# Fitting a nanobody to a charged patch on an oxidoreductase

A protein surface rich in charged and polar groups poses an awkward chemical problem. Water already satisfies those groups, so a binder that covers them must offer well-placed partners in return. Our site, on an SDR family NAD(P)-dependent oxidoreductase from Methanobrevibacter, mixed acids, bases and exposed backbone across helices and loops. All the structures and binding effects described here came from a predictive model, not from the bench.

The target sequence: MEKEFGTEVMYAVCDVGDYDSITAAVDKVMDAYGRIDILVNAAGMGNNKMVVDQSNEEWEKHIHIDLSGVYYMCKAVGEIMIKQEYGKIINIGSIHSRVIFPGGGISAYSSAKGGVMNLTKNLAVEWAKYNITVNAIGPAVFKTELTEESLGLPGFMDLIAAYCPAGRLGEPGELDGLAIYLASDASSFCTGQLICVDGGWTAI

The starting nanobody: QVQLVESGGGLVQVGGSLRLSCVVSGSISGINTMGWYRQAPGKRREMVADINSRGEILYAGSVKGRFTISRDNAKKTSYLQMNNVKPEDTGVYYCRLRQRAVYWGQGTQVTVSS

A model of the two together, with the target as the first chain:
């Protein structure tokens, strides 16, 4: 990133499940730069278990990281953005904020992503008066090193063809334009939205 | 049309003080932030201080305790009081107004000499 765009990059450890870790990371950013204009909440964990096979402990862990973690980040950074009277918050949701994958097995993940959508709406309403926009991106299945392994599984591409009208995975880079739009002043009247990049999956 | 005009820049000795002023002409919305940014040669423009429409203030860590930002809403003016200046404070200081859009002044040079 720094070399490619000629920008300075810093790193900080941030455990989104730990509010003290979050405030320490935010303090490091504030010491270095004095402001935070854009927050992208992309941290999270997946789970693939049927409810009857999932412990309550696994459920609580997913809710804590995938939902409470987003809340904690928004709270800590939002306090700064309110003082700035400016901010752009982008929550990485999922198409599973709106629809459920055939066969299920994502109860904690989809519940958390549904919760993130309502959190997005609530923060957008509360913070509009501070010139802060809060939006979510809902990706479907995108090509990654992890999903490349799934391409070899029996029936996986049949599933994609059945439920994704575009009939394919998203390619690297196909989220970039939306992220840039939502992070820029061009999106100043766009708040409280979930925008899916999904090849038509949630339209059917 | 919004315009920002800085004044008060110049030469100052290490450990000395300087006061910058920025007057805004044109419309200011109720939700806005006035601020000061600076750019040293070969470096990025960096935030120095911001003060929002409610009087809440943010400072860069490098100037905290030495610089003070204030604003006079009736005069549409922000002030940056620079105390105990250091050589690294040298640069062009820009007034900034954030409302729906961002507006910048032309900049005023501050040079800290020993």
């Amino acid at each position: 990133m720094e070399k490619e765009f000629g920008t300075e990059v810093m790193y900080a450890v941030c455990d989104v499940g730990d509010y003290d870790s979050i405030t320490a990371a935010v303090d490091k950013v504030m010491d270095a730069y004095g402001r935070i204009d854009i927050l992208v909440n992309a941290a999270g964990m997946g789970n693939n278990k049927m409810v009857v096979d999932q412990s309550n402990e696994e459920w609580e862990k997913h809710i804590h990281i995938d939902l409470s973690g987003v809340y904690y980040m928004c709270k800590a950074v939002g306090e700064i953005m309110i003082k700035q009277e400016y901010g752009k918050i982008i929550n990485i949701g999922s198409i599973h904020s709106r629809v459920i994958f055939p066969g299920g097995g994502i109860s904690a993940y989809s519940s958390a992503k549904g919760g993130v959508m309502n959190l997005t709406k609530n923060l957008a309403v509360e913070w509009a008066k501070y010139n802060i926009t809060v939006n979510a991106i809902g990706p479907a299945v995108f090509k990654t090193e992890l999903t490349e392994e799934s391409l070899g599984l029996p029936g996986f591409m049949d599933l994609i063809a059945a439920y994704c009208p575009a009939g394919r995975l998203g390619e690297p880079g196909e989220l970039d334009g939306l992220a840039i739009y939502l992070a820029s002043d061009a999106s100043s009247f766009c708040t409280g939205q979930l925008i899916c990049v999904d090849g038509g999956w949630t339209a059917i | 049309q919004v315009q920002l005009v800085e004044s008060g820049g110049g030469l100052v000795q290490v450990g000395g003080s300087l006061r910058l002023s920025c007057v805004v002409s044109g419309s200011i919305s109720g939700i806005n932030t006035m601020g000061w940014y600076r750019q040293a040669p070969g470096k990025r423009r960096e935030m120095v201080a911001d003060i929002n429409s409610r009087g809440e203030i943010l400072y860069a860590g490098s100037v905290k305790g030495r610089f003070t930002i204030s604003r006079d809403n009736a005069k549409k003016t922000s002030y940056l009081q620079m105390n105990n200046v250091k050589p690294e404070d040298t640069g062009v200081y820009y007034c900034r107004l954030r409302q729906r859009a961002v507006y910048w002044g032309q900049g005023t040079q501050v040079t800290v000499s020993s």

Numbering runs sequentially along each chain, without an antibody scheme. A script chose the mutations, and each candidate was built on and compared with the incumbent, the best design up to that point.

## CDR1 and CDR2 along the target's Lys83 to Glu85

We began with T33M in CDR1, where the binder's Thr33 hydrogen-bonded to the backbone of the target's Gln84. The modelled interaction got weaker, and the model could no longer place the nanobody reliably. Methionine is much longer than threonine and may have lacked room so close to the target's main chain.

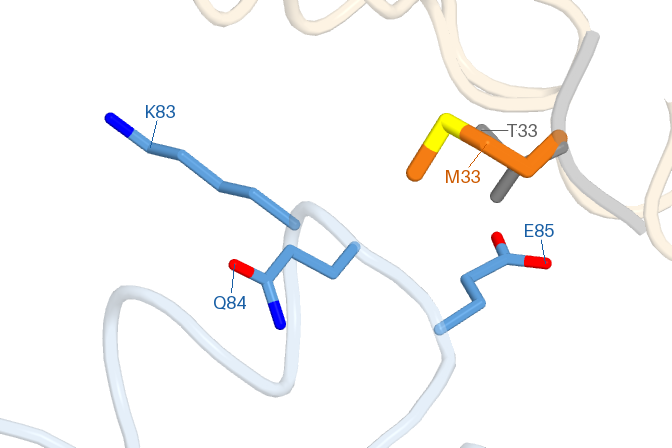
T33M beside the target's Lys83, Gln84 and Glu85, with the old side chain gray, the new one orange and target residues blue. Only one of the repeated predictions is pictured each time, with dashes for its possible hydrogen bonds; some don't hold up in repeat predictions, and the text doesn't count them.

Next came L58P in CDR2, replacing a leucine that rested against the target's Lys83 and Gln84. This candidate underperformed badly in silico, with no dependable binding geometry. Proline probably could not reach the nonpolar stems of those side chains, and it may also have distorted the binder's strand.

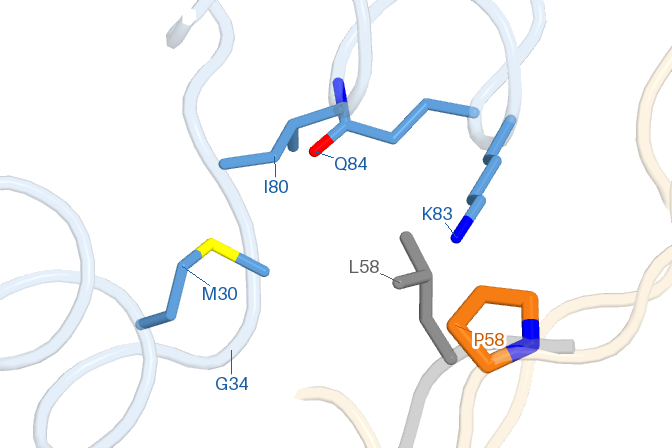
L58P with the target's Met30, Ile80, Lys83 and Gln84.

I31W and L58N then changed that same leucine along with CDR1's Ile31, which lay against the target's Glu85 and Lys129. The modelled interaction became much weaker, and the docking was uncertain. A bulky indole at 31 or a polar amide at 58 could each have spoiled the fit.

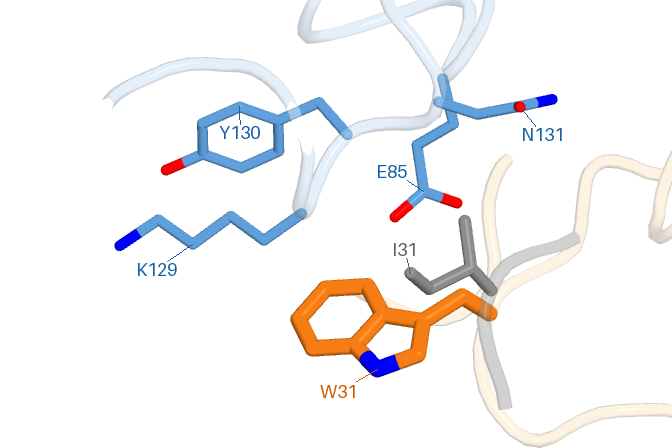
I31W, overlaid on the incumbent's pose, near the target's Glu85, Lys129 and Tyr130.

## CDR2 and CDR3 against the target's charges

N52H and R98F were tested together. In CDR2, Asn52 hydrogen-bonded to the backbone of the target's Lys83 and touched Glu85; in CDR3, Arg98 leaned on the target's Tyr86 and formed a salt bridge with Asp185. The pair fell far short of the incumbent in silico and yielded no trustworthy complex. Phenylalanine could not keep the salt bridge, though the histidine may have contributed too.

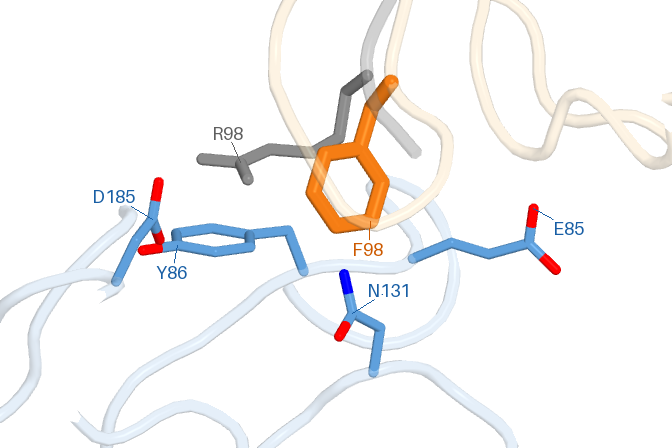
R98F, superimposed on the incumbent's pose, with the target's Glu85, Tyr86 and Asp185.

N52K and S53L altered Asn52 and its neighbour Ser53, which hydrogen-bonded to the target's Glu85 through both backbone and side chain. The modelled interaction weakened sharply, leaving the binder's position unresolved. Two larger side chains plausibly crowded this turn, but their effects could not be separated.

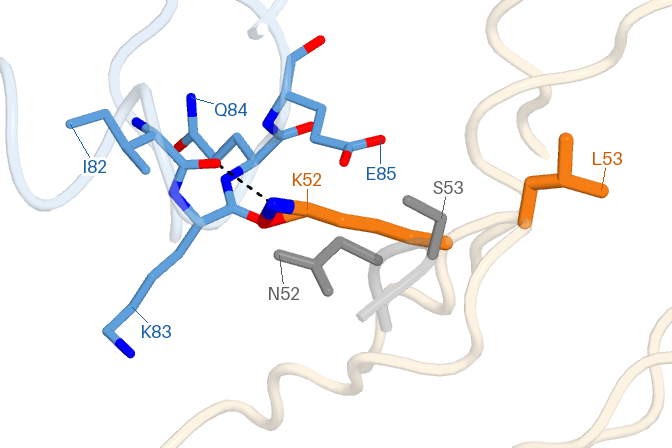
N52K and S53L alongside the target's Ile82 to Glu85.

D50K reversed the charge of a CDR2 aspartate that formed a salt bridge with the target's Arg35. In silico, the candidate underperformed by a wide margin, and no credible arrangement emerged. The likely cause was repulsion: lysine would face a positive residue that already had the binder's Arg96 nearby.

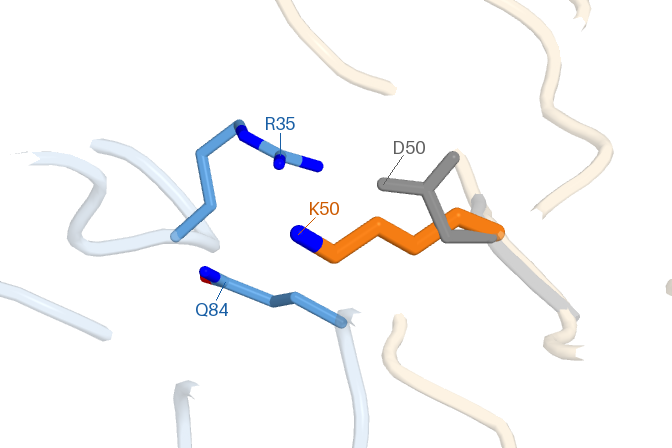
D50K, laid onto the incumbent's pose, with the target's Arg35 and Gln84.

N52V changed Asn52 alone, removing the amide beside the target's Lys83 backbone. The modelled interaction stayed about level, and the incumbent was kept. Valine nestled against the target's Gln84 and Glu85, and the binder's Arg54 added packing against Glu85. Meanwhile, hydrogen bonds from the binder's Thr33, Tyr37 and Ser53 backbone disappeared. Compact nonpolar contact seemed to make up for the polar losses.

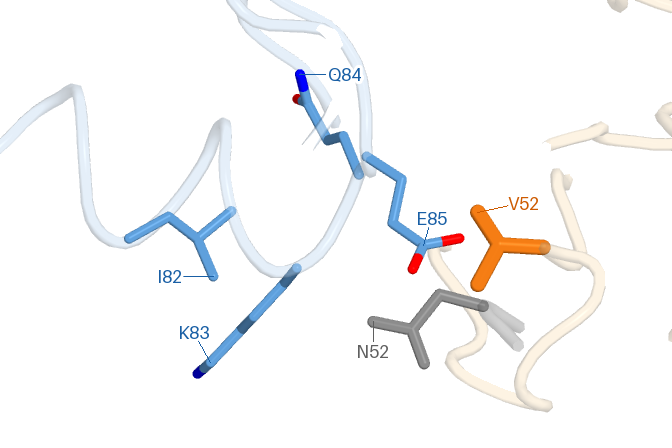
N52V next to the target's Lys83, Gln84 and Glu85.

With R54Y, the mutation fell on a CDR2 arginine that paired with the target's Glu85 and lay against Tyr130. The modelled interaction got far weaker, and the model settled on no clear placement. Tyrosine might suit an aromatic neighbour, but it offered the glutamate no countercharge, which probably mattered more.

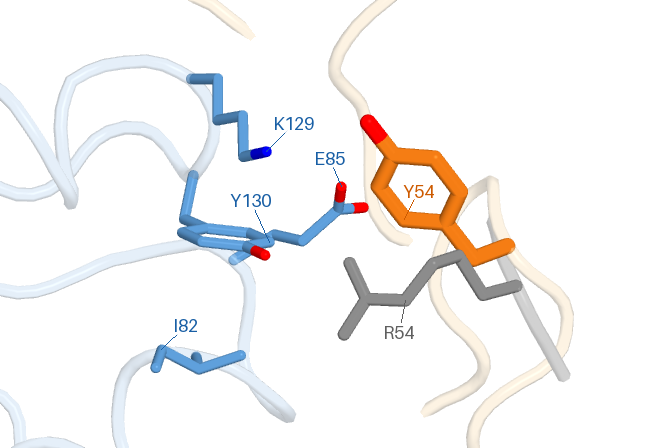
R54Y among the target's Ile82, Glu85, Lys129 and Tyr130.

R98I singled out the binder's Arg98, the partner of the target's Tyr86 and Asp185. It underperformed heavily in silico, with the complex poorly defined. The isolated change showed that this position mattered in its own right, presumably because a short, branched hydrocarbon had neither arginine's reach nor its charge.

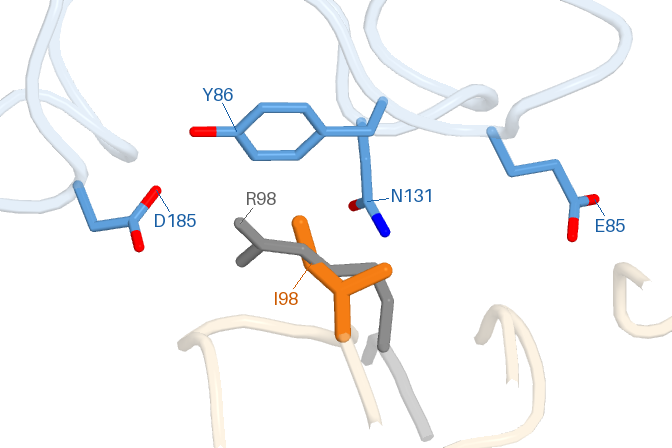
R98I with the target's Glu85, Tyr86, Asn131 and Asp185.

R96S and Q99F changed two other CDR3 residues. Arg96 sat close to the like-charged Arg35 of the target, while the backbone of Gln99 hydrogen-bonded to the target's Asn131. A much weaker modelled interaction followed, without a reliable structure. The contacts did not readily explain this, since serine should relieve repulsion and phenylalanine retains a backbone. Either mutation might have changed the loop's shape.

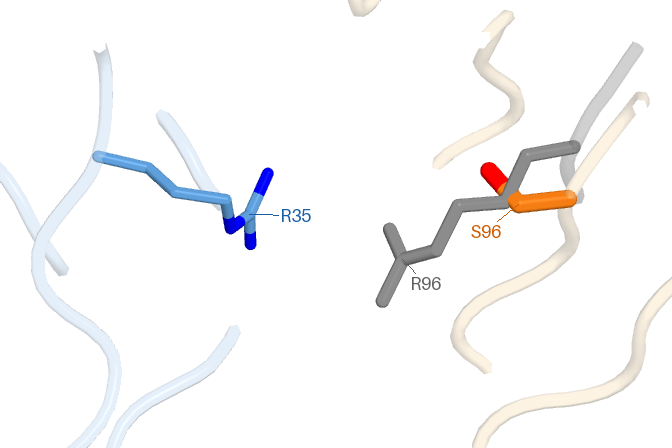
R96S facing the target's Arg35.

## Position 58 and the target's helices

L58Y put an aromatic ring in place of the binder leucine that lay across the target's Lys83 and Gln84. The candidate trailed the incumbent badly in silico and could not be docked with confidence. Together with the proline result, this suggested a space shaped for a medium-sized aliphatic side chain.

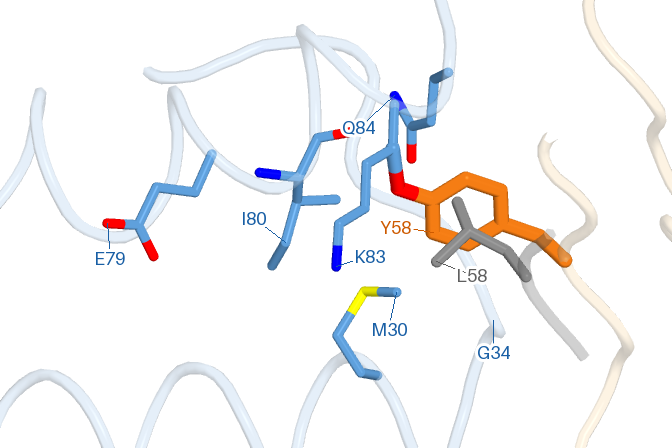
L58Y near the target's Met30, Glu79, Ile80, Lys83 and Gln84.

## CDR3 and the CDR1–CDR2 face

A101T changed a CDR3 alanine that had no consistent contact with the target. The modelled interaction got stronger, and this candidate became the incumbent. Thr101 only grazed the target's Asp185, too little to explain the gain. The branched side chain may instead have steadied the loop.

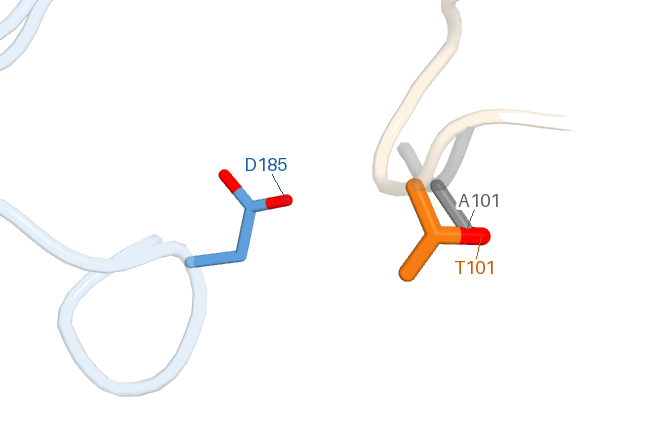
A101T and the target's Asp185.

On that background, R98W replaced the arginine beside the target's Tyr86 with the largest aromatic residue. It underperformed severely in silico, and its binding mode remained uncertain. Size and a flat surface were apparently no substitute for a flexible, positive side chain near the target's acids.

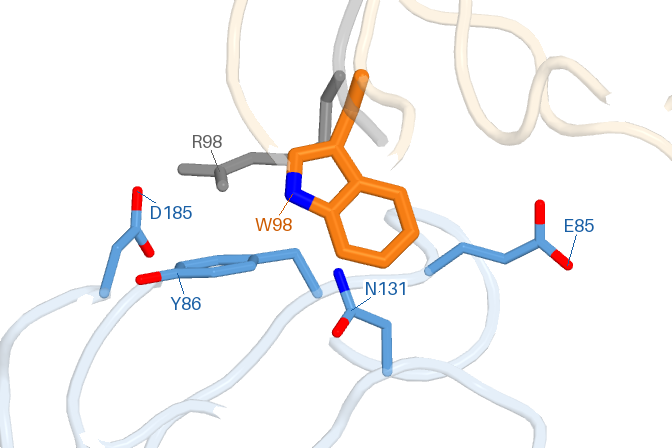
R98W, overlaid on the incumbent's pose, with the target's Glu85, Tyr86 and Asp185.

S53V, tested alone, removed the CDR2 hydroxyl that had bonded to the target's Glu85. The modelled interaction was far weaker, with no convincing placement. Valine, like the earlier leucine, would present hydrocarbon to a carboxylate, a likely poor exchange for a small hydrogen-bond donor.

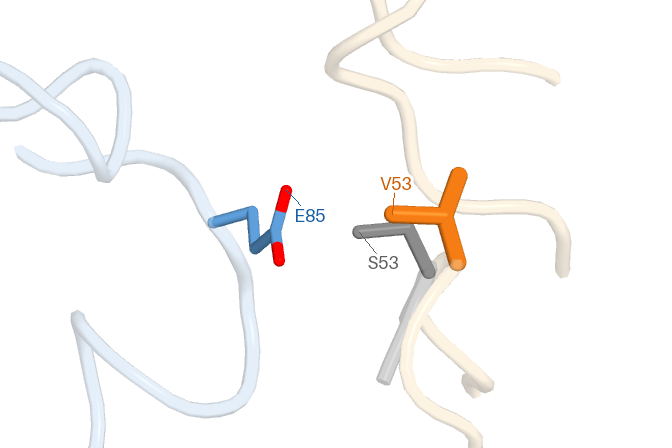
S53V beside the target's Glu85.

T33A returned to the CDR1 threonine that bonded to the target's Gln84 backbone. This candidate outperformed the incumbent in silico and took its place, retaining Thr101. The backbone of Ala33 now hydrogen-bonded to the target's Glu85. The binder's Arg54 gained a hydrogen bond to the target's Ile82 backbone, and its Arg100 met the target's Ser188, while its Ile31 lost touch with Glu85. Given the methionine result, a small residue probably let the surfaces settle together better.

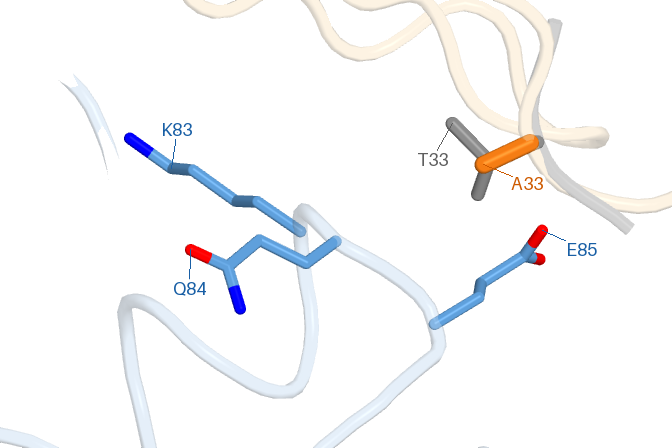
T33A with the target's Lys83, Gln84 and Glu85.

R98G stripped away the CDR3 side chain that lay along the target's Tyr86. The modelled interaction weakened greatly, and the model lost any firm position for the nanobody. What helped at 33 did not transfer here: glycine gave up both packing and charge, and may have loosened the loop.

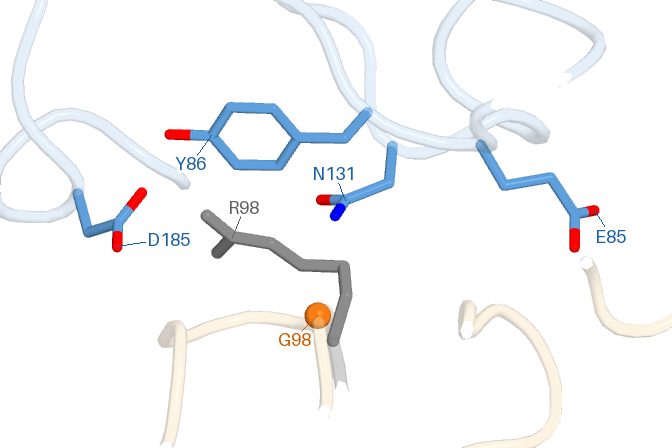
R98G near the target's Glu85, Tyr86, Asn131 and Asp185.

I31R and Y59Q changed residues in CDR1 and CDR2, neither of which held a steady target contact in the incumbent. The modelled interaction grew stronger, and both mutations were carried forward. Arg31 lay against the target's Glu85 and Lys129, despite sharing the lysine's charge, and Gln59 brushed the target's Met30 and Gly34. The binder's Leu58 reached Met30, and its Gly61 formed a backbone-to-backbone hydrogen bond with the target's Asp31. In exchange, the Ala33 hydrogen bond and Asn52's packing were lost. The binder seemed to have shifted slightly, and neither mutation could be credited alone.

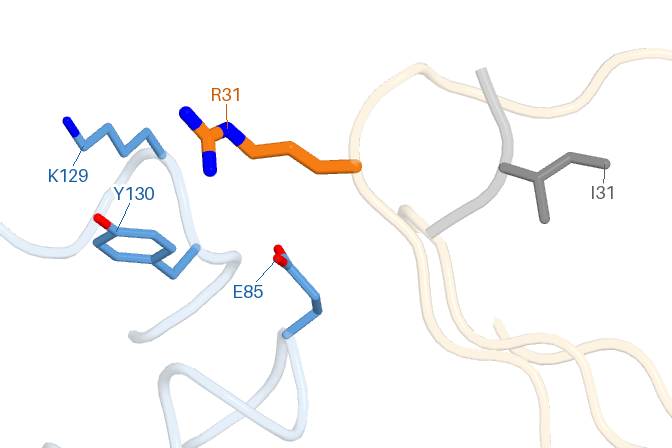
I31R with the target's Glu85, Lys129 and Tyr130, the old binder laid onto the new pose.

N32H and N52R replaced two binder asparagines: Asn32 lightly touched the target's Glu85, and Asn52 still bonded to the Lys83 backbone. The candidate greatly underperformed in silico, giving no dependable complex. Arginine, like histidine and lysine before it, may have been too large for position 52, although each had come with a second mutation.

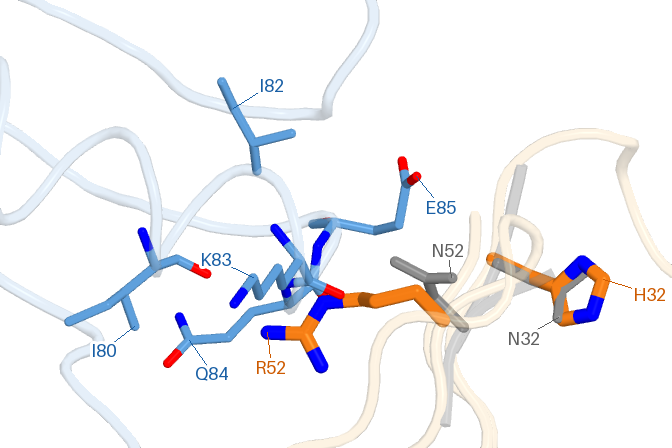
N52R and N32H, superimposed on the incumbent's pose, beside the target's Ile80 and Ile82 to Glu85.

## The interface as a whole

The best design carried I31R, T33A, Y59Q and A101T. It far outperformed the starting nanobody in silico, though its predicted interface was only moderately confident.

Its sequence: QVQLVESGGGLVQVGGSLRLSCVVSGSISGRNAMGWYRQAPGKRREMVADINSRGEILQAGSVKGRFTISRDNAKKTSYLQMNNVKPEDTGVYYCRLRQRTVYWGQGTQVTVSS

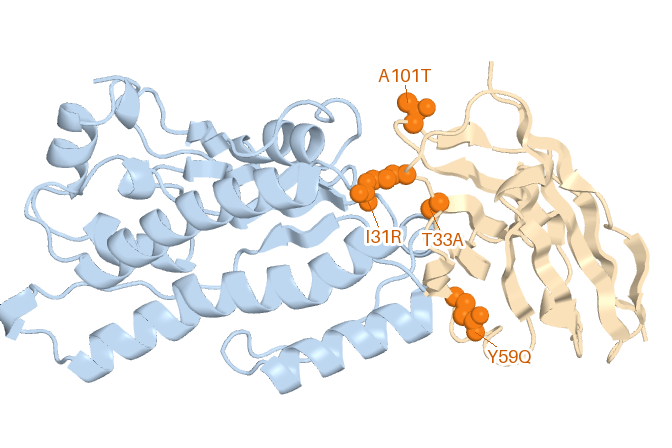
The final complex, with the target pale blue, the binder pale orange and the side chains that differ from the start as orange spheres.

What did this target want from a binder? Around its Glu85, the predictions favored arginine at binder position 54, for the salt bridge, and at 98, which ended up against Glu85 and Tyr86. Arginine also fitted at 31, though its benefit was tied to Gln59. Along the target's Met30, Lys83 and Gln84, they favored leucine at 58, with a compact asparagine or valine at 52 near the helix end. Small alanine was preferred at 33 and threonine at 101.

The binder's framework residues Tyr37 and Met47 held the target's Arg35, while the backbones of Gly61 and Gln99 supplied hydrogen bonds; none of these was tested alone. The predictions also supported keeping Asp50 and Ser53, even though neither featured among the final contacts.

The changes they argued against were a positive charge at 50, a long side chain at 33, hydrocarbon at 53, proline or tyrosine at 58, and trading Arg54 or Arg98 for an uncharged residue.